The starting design is a 63-residue minibinder with three helices, set against CtsR, a transcriptional regulator from Bacillota.

Target sequence: MANIADIIEEYIKARLNRSNSGTIIFRRSELAEKFQCVPSQINYVLSTRFSCNRGYIVETRRGGGGFVRIIRMTLEESEDIIDIICEKVGSGISFKDSISIIRYLYEEEVITKREAHLMEVIIELTTAGSGSEETDAGRAVLLKAMLMVLLRHKK

Starting binder: MDEERRELVEDLKEFARLLAGGISDEEAERFGEFVLDAFDRGHQPEQFARLREFFRRRRRRRR

This is the structural model for those sequences.
Amino acid sequence: MANIADIIEEYIKARLNRSNSGTIIFRRSELAEKFQCVPSQINYVLSTRFSCNRGYIVETRRGGGGFVRIIRMTLEESEDIIDIICEKVGSGISFKDSISIIRYLYEEEVITKREAHLMEVIIELTTAGSGSEETDAGRAVLLKAMLMVLLRHKK
Amino acid sequence: MDEERRELVEDLKEFARLLAGGISDEEAERFGEFVLDAFDRGHQPEQFARLREFFRRRRRRRR
Repeated sequence: MANIADIIEEYIKARLNRSNSGTIIFRRSELAEKFQCVPSQINYVLSTRFSCNRGYIVETRRGGGGFVRIIRMTLEESEDIIDIICEKVGSGISFKDSISIIRYLYEEEVITKREAHLMEVIIELTTAGSGSEETDAGRAVLLKAMLMVLLRHKK
Repeated sequence: MDEERRELVEDLKEFARLLAGGISDEEAERFGEFVLDAFDRGHQPEQFARLREFFRRRRRRRR
């Protein structure tokens, strides 16, 4: 028996499947109205059904008009630990903290030395130095995207 | 300008393939486009010059 969360999930997945880029943008209020549910129900679906370990990145902005962007990065699920790391990374991360997370994952044997090196290099080349809010946000997305494709389960 | 961005997408796809063996072309494409979109909010074209040079040097070393 499908519940409202399942119905919302299928709707979002159908829109993602029709999108050439694998990206959709919507207002939470529009979905809440469409499904006649409270906005917290939409947030619940986003956090539980469209998490990093399921292959999605959900990007939101405070005060940004309630818009949500959902990107499907991979069709494969990843290890559960990636959800914990994605929450720790958050919507923005400093250069120093991003390197610390990568090294932690290496020390915990989640990723190899080669993988850590590649991730550190690209972060350094694209985002090193600046502490701007936009640079920190881009670094967070880059780190999440790399972890998602790296730690995906092959089918 | 559009060609430069296309070349950056191709470089990022190459990076995704190096990082995650067996990634599909579709997933690599999404990675490249998503990364560029994520950086457009505050990035300058000069920042991507360093990325392009990295792949240029890497291709020379891999002979």

The binder covers a largely hydrophobic face of the target. From its first helix, Phe15 and Leu19 reach target Leu118 and Met146. From its second, Phe31, Phe34, Val35, Ala38 and Phe39 spread across a surface that includes target Ile71, Met73, Val141, Leu142 and Val149. The third helix rests near target Leu125. Every structure and every effect on binding described here comes from computation, with no experiment behind it.

## Candidate 1: Ala20Asn and Phe34Val

Binder Ala20 sits in the loop after the first helix, against target Val149. Phe34, in the second helix, touches target Ile57, Ile71, Met73, Val141 and Ala145. This variant's predicted binding is far stronger than the starting design's.

Asn20 stays against Val149 and adds a hydrogen bond to its backbone. Val34 gives up Ile57 and Met73 but reaches target Leu142, as binder Phe31 now does. The smaller side chain may let the helix settle more snugly, though either mutation could explain the gain. Both go into the working design.

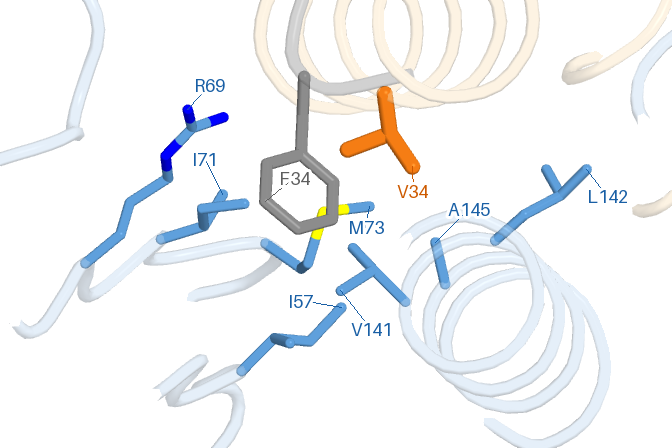
Phe34Val near target Ile71, Val141 and Leu142, with the old side chain gray, the new one orange and target residues blue. Each close-up shows one of several predicted models, with close polar atoms joined by dashes; some don't hold up in repeat predictions, and the text doesn't count them.

## Candidate 2: Gly22Leu, Phe39Ala and Arg41Gln

Binder Gly22, in the first loop, hydrogen-bonds through its backbone to target Arg152. Phe39 touches target Thr126, and Arg41, in the second loop, forms a salt bridge with target Glu59. Make these mutations and you get a steep decline in predicted binding.

No reliable pose emerges. Glycine allows backbone shapes that leucine resists, so a strained loop is one possible cause. The working design stays.

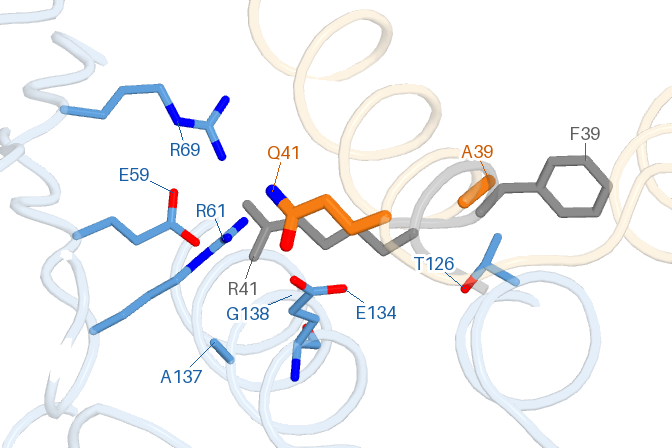
Arg41Gln and Phe39Ala, with target Glu59, Thr126 and Glu134.

## Candidate 3: Leu18Gln, Asn20His and Arg30Lys

Binder Leu18 grazes target Arg114 and Leu118, Asn20 bonds to the backbone of target Val149, and Arg30, in the second helix, bonds to the backbones of target Asn20 and Ser21. Together, the mutations weaken predicted binding.

Gln18 only brushes Arg114, His20 loses its hydrogen bond, and Lys30 keeps just the bond to Ser21. Losing these polar anchors plausibly loosens the fit, and the candidate is dropped.

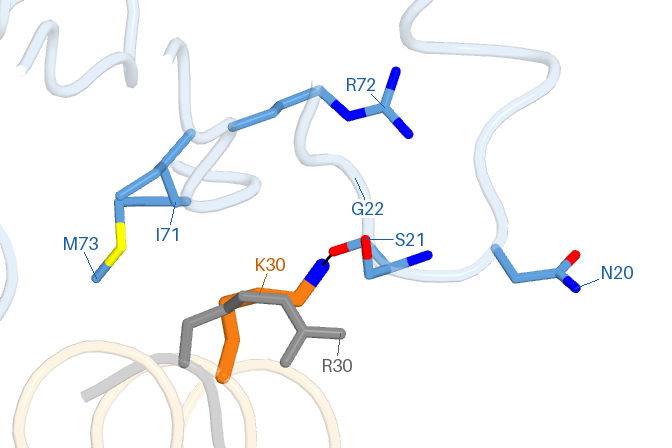
Arg30Lys beside target Asn20, Ser21 and Met73.

## Candidate 4: Glu33Ser and Arg41Phe

Binder Glu33, in the second helix, skims target Ser21. Arg41 pairs with target Glu59 but also lies near the positive Arg61 and Arg69. The variant's computed binding is about on par with the working design's.

Neither new residue holds a contact, and the pose shifts, trading some hydrogen bonds for others. The salt bridge may be worth little because nearby like charges offset it. Neither mutation is kept.

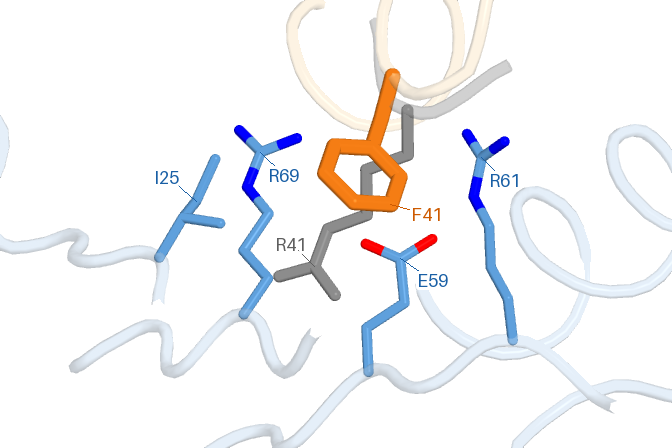
Arg41Phe with target Glu59, Arg61 and Arg69, the old binder overlaid on the new pose.

## Candidate 5: Leu12Arg and Arg50Tyr

Binder Leu12, in the first helix, lightly touches target Ile122, while Arg50, in the third, grazes target Leu125. Introduce both mutations and predicted binding falls sharply.

The binder finds no dependable placement, which such light contacts do not explain. A charge at position 12 might disturb the binder's own packing. The pair is set aside.

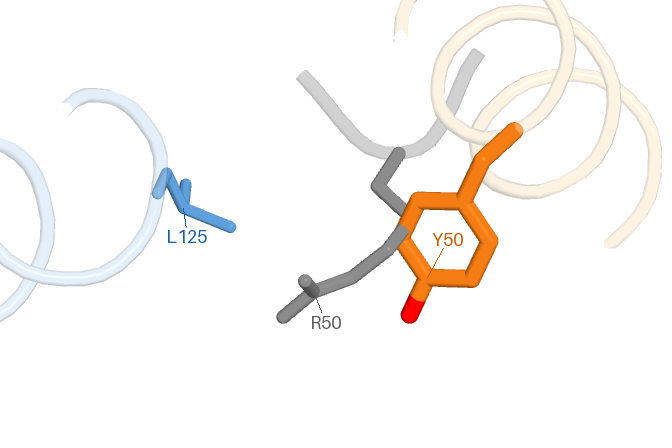
Arg50Tyr near target Leu125, with the variant superimposed on the earlier pose.

## Candidate 6: Phe31Tyr and Phe39Trp

Binder Phe31 nestles among target Leu142, Ala145, Met146 and Val149, and Phe39 meets target Thr126. These mutations greatly weaken modelled binding.

The pose becomes uncertain. Tyrosine would bring a hydroxyl into nonpolar surroundings, and tryptophan needs extra room, so either could be responsible. Both phenylalanines stay.

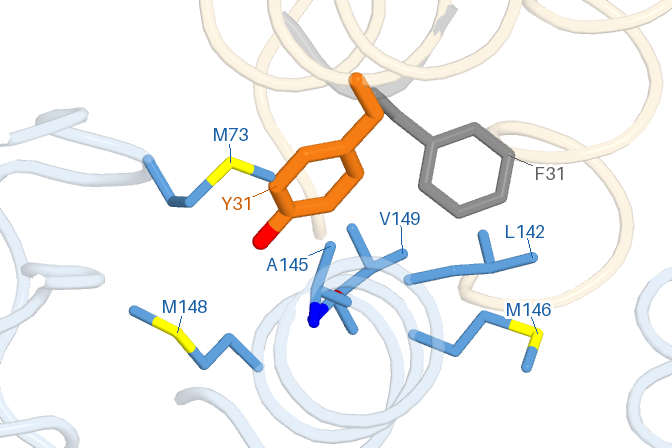
Phe31Tyr among target Leu142, Met146 and Val149, with the variant placed on the earlier pose.

## Candidate 7: Leu12Tyr and Leu19Trp

Binder Leu12 only brushes target Ile122, whereas Leu19 fits against target Leu118, Met146, Val149 and Leu150. This variant is predicted to bind far more weakly than the working design.

There is no trustworthy pose to inspect. A site that suits leucine may be too tight for tryptophan, though Tyr12 could contribute. Neither is carried forward.

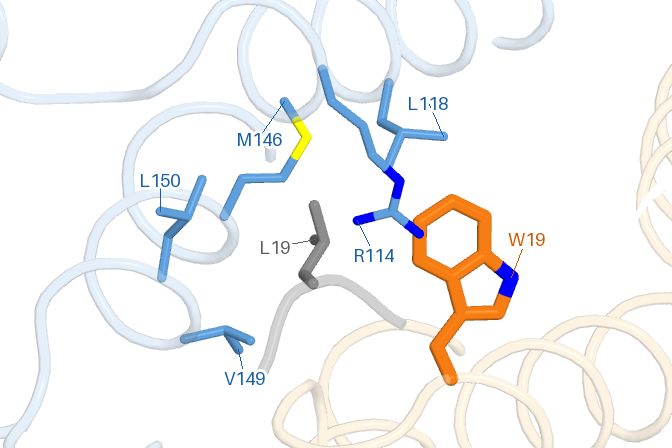
Leu19Trp near target Leu118, Met146 and Leu150, with the variant overlaid on the earlier pose.

## Candidate 8: Leu12Met, Phe39Tyr and Arg41Ser

Binder Leu12 is just within reach of target Ile122, Phe39 lies on Thr126, and Arg41 pairs with Glu59. Change all three and the result is a large drop in expected binding.

Met12 makes fuller contact with Ile122, but Tyr39 loses its hold and Ser41 only skims target Arg61 and Glu134. Binder Val35 also leaves Ile122 and Thr126, suggesting that this end of the second helix sits less well. The working design stands.

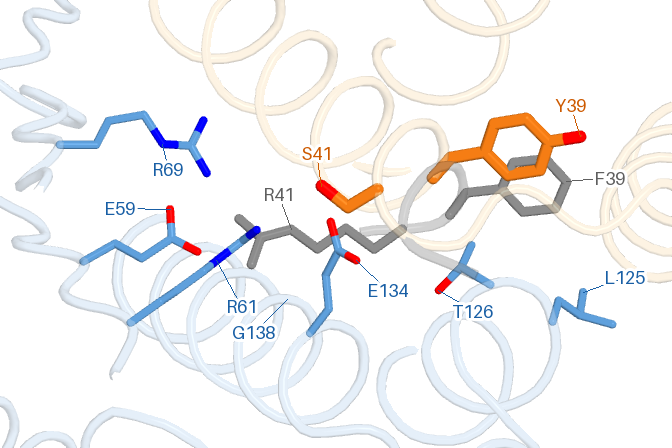
Arg41Ser and Phe39Tyr, with target Glu59, Arg61, Thr126 and Glu134.

## Candidate 9: Leu19Lys, Asn20Arg and Arg50Leu

Binder Leu19 fills the hydrophobic site around target Met146, Asn20 bonds to target Val149, and Arg50 grazes target Leu125. The combination makes predicted binding much weaker.

Lys19 forms a salt bridge with target Glu115 but abandons the hydrophobic site. Arg20 has no lasting contact, while Leu50 settles on Leu125. The gains probably cannot repay the lost packing and hydrogen bond, and none of the mutations is kept.

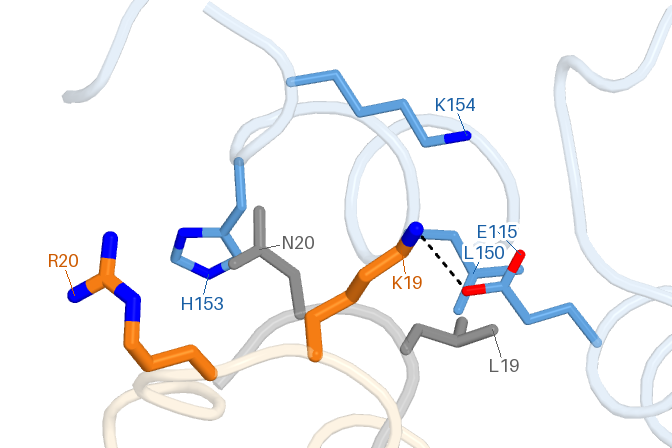
Leu19Lys and Asn20Arg near target Glu115 and Leu150, the old binder superimposed on the new pose.

## Candidate 10: Leu12Tyr, Asn20Phe and Phe39Ala

Binder Leu12 skims target Ile122, Asn20 holds the backbone of Val149, and Phe39 touches Thr126. Here the computed binding is weaker than the working design's.

Tyr12 makes no steady contact, and Ala39 still reaches Thr126. Phe20 spreads over target Met146, Val149 and Leu150 without the hydrogen bond, and may crowd its neighbors, since binder Leu19 and Phe31 both lose Val149. The candidate is dropped, but its surviving pose casts more suspicion on Trp19 in candidate 7.

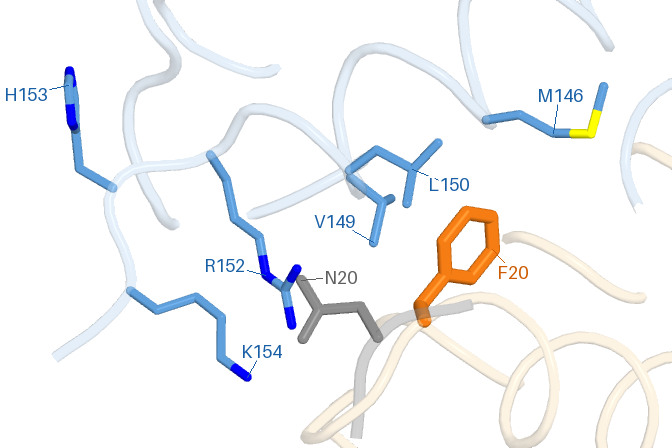
Asn20Phe beside target Met146, Val149 and Leu150.

## Candidate 11: Arg41Ile and Phe54Tyr

Binder Arg41 sits among the target's mixed charges around Glu59, and Phe54, in the third helix, rests on target Val121 and Leu125. Put in these mutations and predicted binding hardly shifts.

Tyr54 keeps the same partners, so its hydroxyl appears tolerated. Ile41 has no persistent contact, again suggesting that the salt bridge is dispensable. The working design is unchanged.

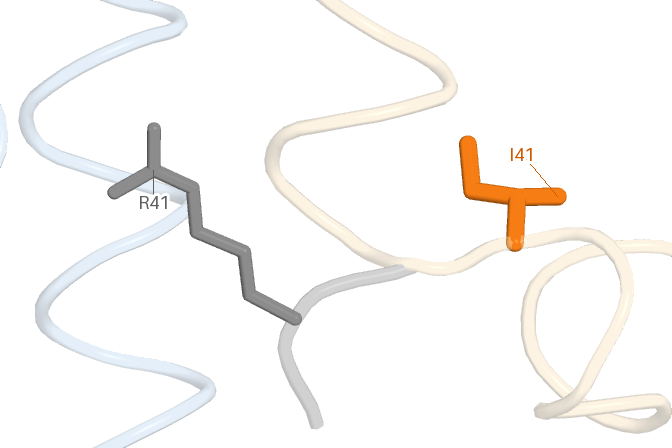
Arg41Ile, with the old binder overlaid on the new pose and no target residue close enough to draw.

## Candidate 12: Lys13Val, Val35Met and Asp37Arg

Binder Lys13, in the first helix, has no regular target partner. Val35 touches target Ile122, Thr126 and Leu142, and Asp37 pairs with target Arg69 while lying near the like-charged Glu59. These mutations strengthen predicted binding.

Met35 keeps Leu142 and reaches target Met146 in place of its other partners, while Val13 and Arg37 make no steady contacts. Flexible methionine may fit this hydrophobic surface better, but its effect is not isolated. All three enter the working design.

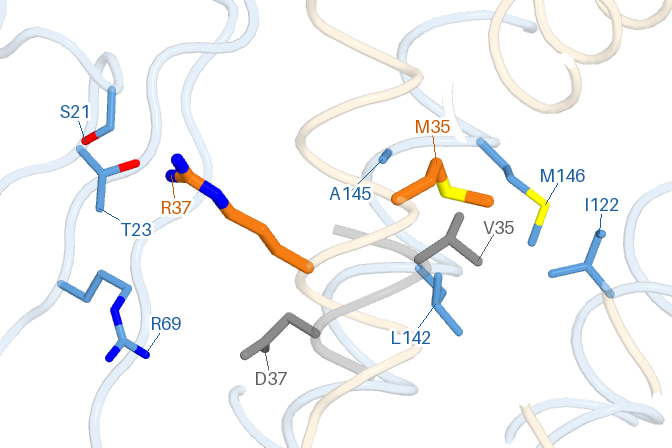
Val35Met and Asp37Arg, with target Arg69, Ile122, Leu142 and Met146.

## Candidate 13: Glu27Thr and Phe55Trp

Binder Glu27, early in the second helix, now touches target Leu75, bonds to the backbone of Glu76 and forms a salt bridge with Arg152. Phe55, in the third helix, has no steady target contact. The variant's modelled binding is far weaker than the working design's.

No convincing pose appears. Short, neutral threonine cannot reproduce the salt bridge, and Trp55 might disturb the fold. Neither is kept.

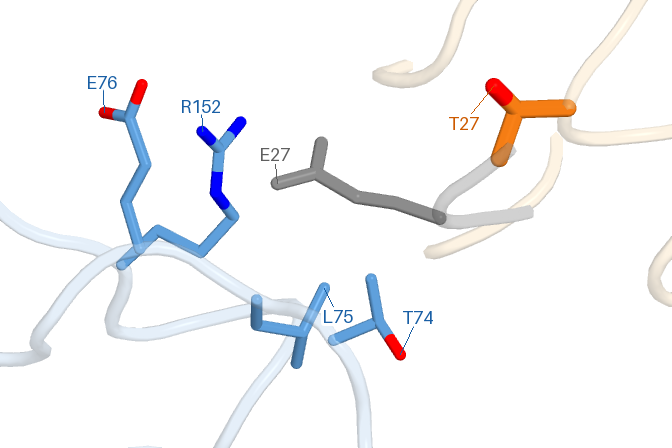
Glu27Thr near target Leu75, Glu76 and Arg152, with the variant placed on the earlier pose.

## Candidate 14: Phe48Leu and Leu51Tyr

Both positions lie in the binder's third helix, where Phe48 has no regular target partner and Leu51 touches target Leu125. Introduce the pair and expected binding plunges.

The placement is unreliable. Tyrosine may be too bulky or polar at position 51, or Phe48 may support the fold. The working design stays.

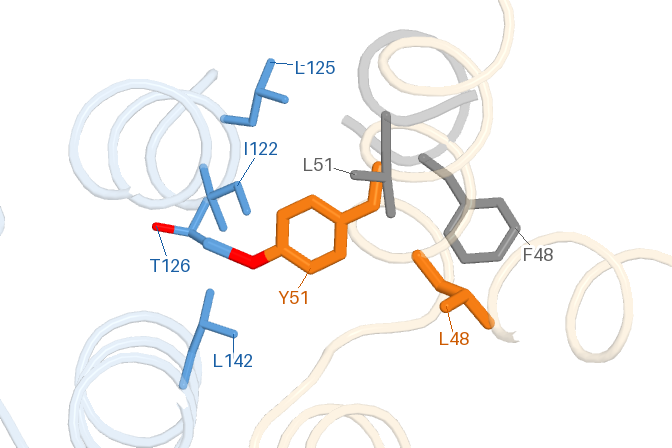
Leu51Tyr and Phe48Leu, with target Ile122, Leu125 and Leu142.

## Candidate 15: Ala38Val, Gly42Leu and Leu51Tyr

Binder Ala38 lies against target Gly138, Val141 and Leu142. Gly42, in the second loop, brushes target Glu134 and Thr135, and Leu51 meets Leu125. This set severely weakens predicted binding.

Again no pose is dependable. An alanine facing a glycine suggests little room for valine, but Tyr51 recurs here and Leu42 could strain the loop. All three are discarded.

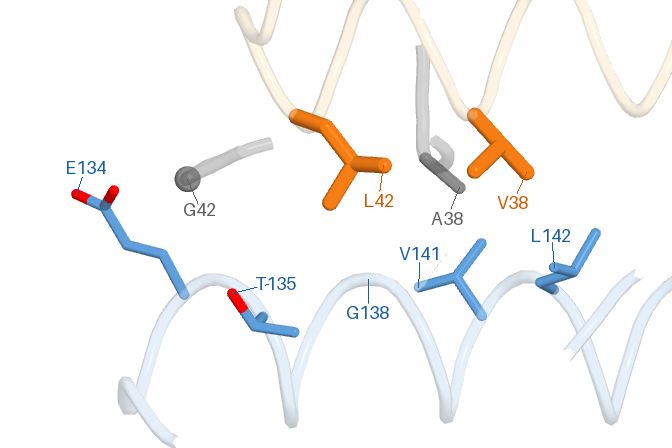
Ala38Val and Gly42Leu near target Glu134, Thr135, Gly138 and Val141.

## Candidate 16: Glu26Val, Glu27Ala and Val34Thr

Along the binder's second helix, Glu26 touches target Thr74, Glu27 engages Glu76 and Arg152, and Val34 rests on Ile71 and Met73. Predicted binding for this variant is much weaker than for the working design.

Val26 loses contact, Ala27 merely grazes Met73 and Arg152, and the more polar Thr34 keeps only Met73. The lost polar bonds and thinner packing probably both matter. None goes forward.

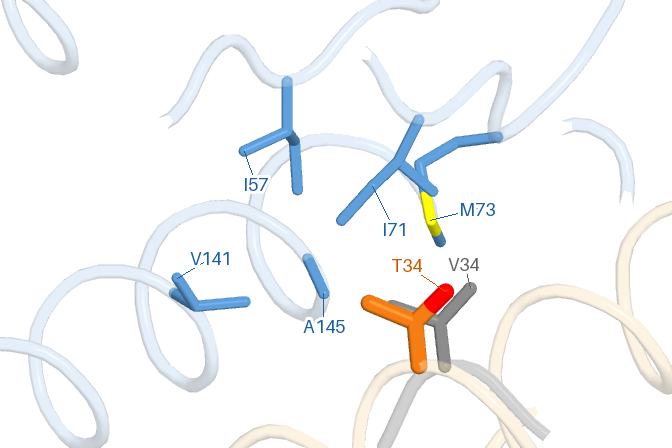
Val34Thr with target Ile71, Met73 and Val141.

## Candidate 17: Arg30Gln, Phe39Tyr and Arg50Asn

Binder Arg30 bonds to the backbones of target Ser21 and Arg72. Phe39 touches target Leu125, Thr126 and Leu142, and Arg50 leans on Leu125. Make these mutations and computed binding declines steeply.

The pose is uncertain. Glutamine may be too short to bridge those backbones, and Tyr39 brings a hydroxyl to a mostly nonpolar patch. The candidate is set aside.

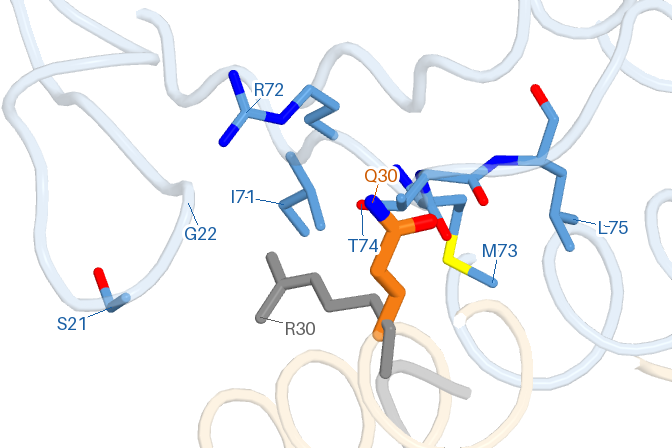
Arg30Gln near target Ser21, Arg72 and Met73, with the variant superimposed on the earlier pose.

## What this target wants

The best design is candidate 12, carrying Lys13Val, Ala20Asn, Phe34Val, Val35Met and Asp37Arg. It has a confidently modelled interface and is predicted to bind far more strongly than the start.

Final binder: MDEERRELVEDLVEFARLLNGGISDEEAERFGEVMLRAFDRGHQPEQFARLREFFRRRRRRRR

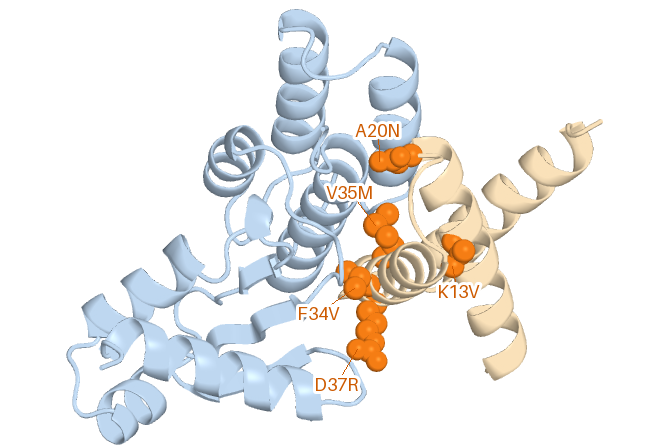
The final complex, with the target pale blue, the binder pale orange and the changed side chains as orange spheres.

Because mutations came in groups, lessons about single positions are inferences. The predictions favor a closely fitted hydrophobic center: binder Phe15, Leu19, Phe31 and Met35 over target Leu118, Leu142, Met146 and Val149, small Val34 and Ala38 alongside, and Phe39, Leu51 and Phe54 around target Leu125.

At the rim, they favor polar side chains with the right reach: binder Asn20 for the backbone of target Val149, Glu27 for Glu76 and Arg152, and Arg30 for the backbones of Ser21 and Arg72. Position 41 can lose its charge, and position 54 accepts tyrosine.

The predictions argue against bulk or charge at binder position 19, added hydroxyls at 31, 34, 39 or 51, a larger residue at 38, and replacing Leu12 or the loop glycines at 22 and 42.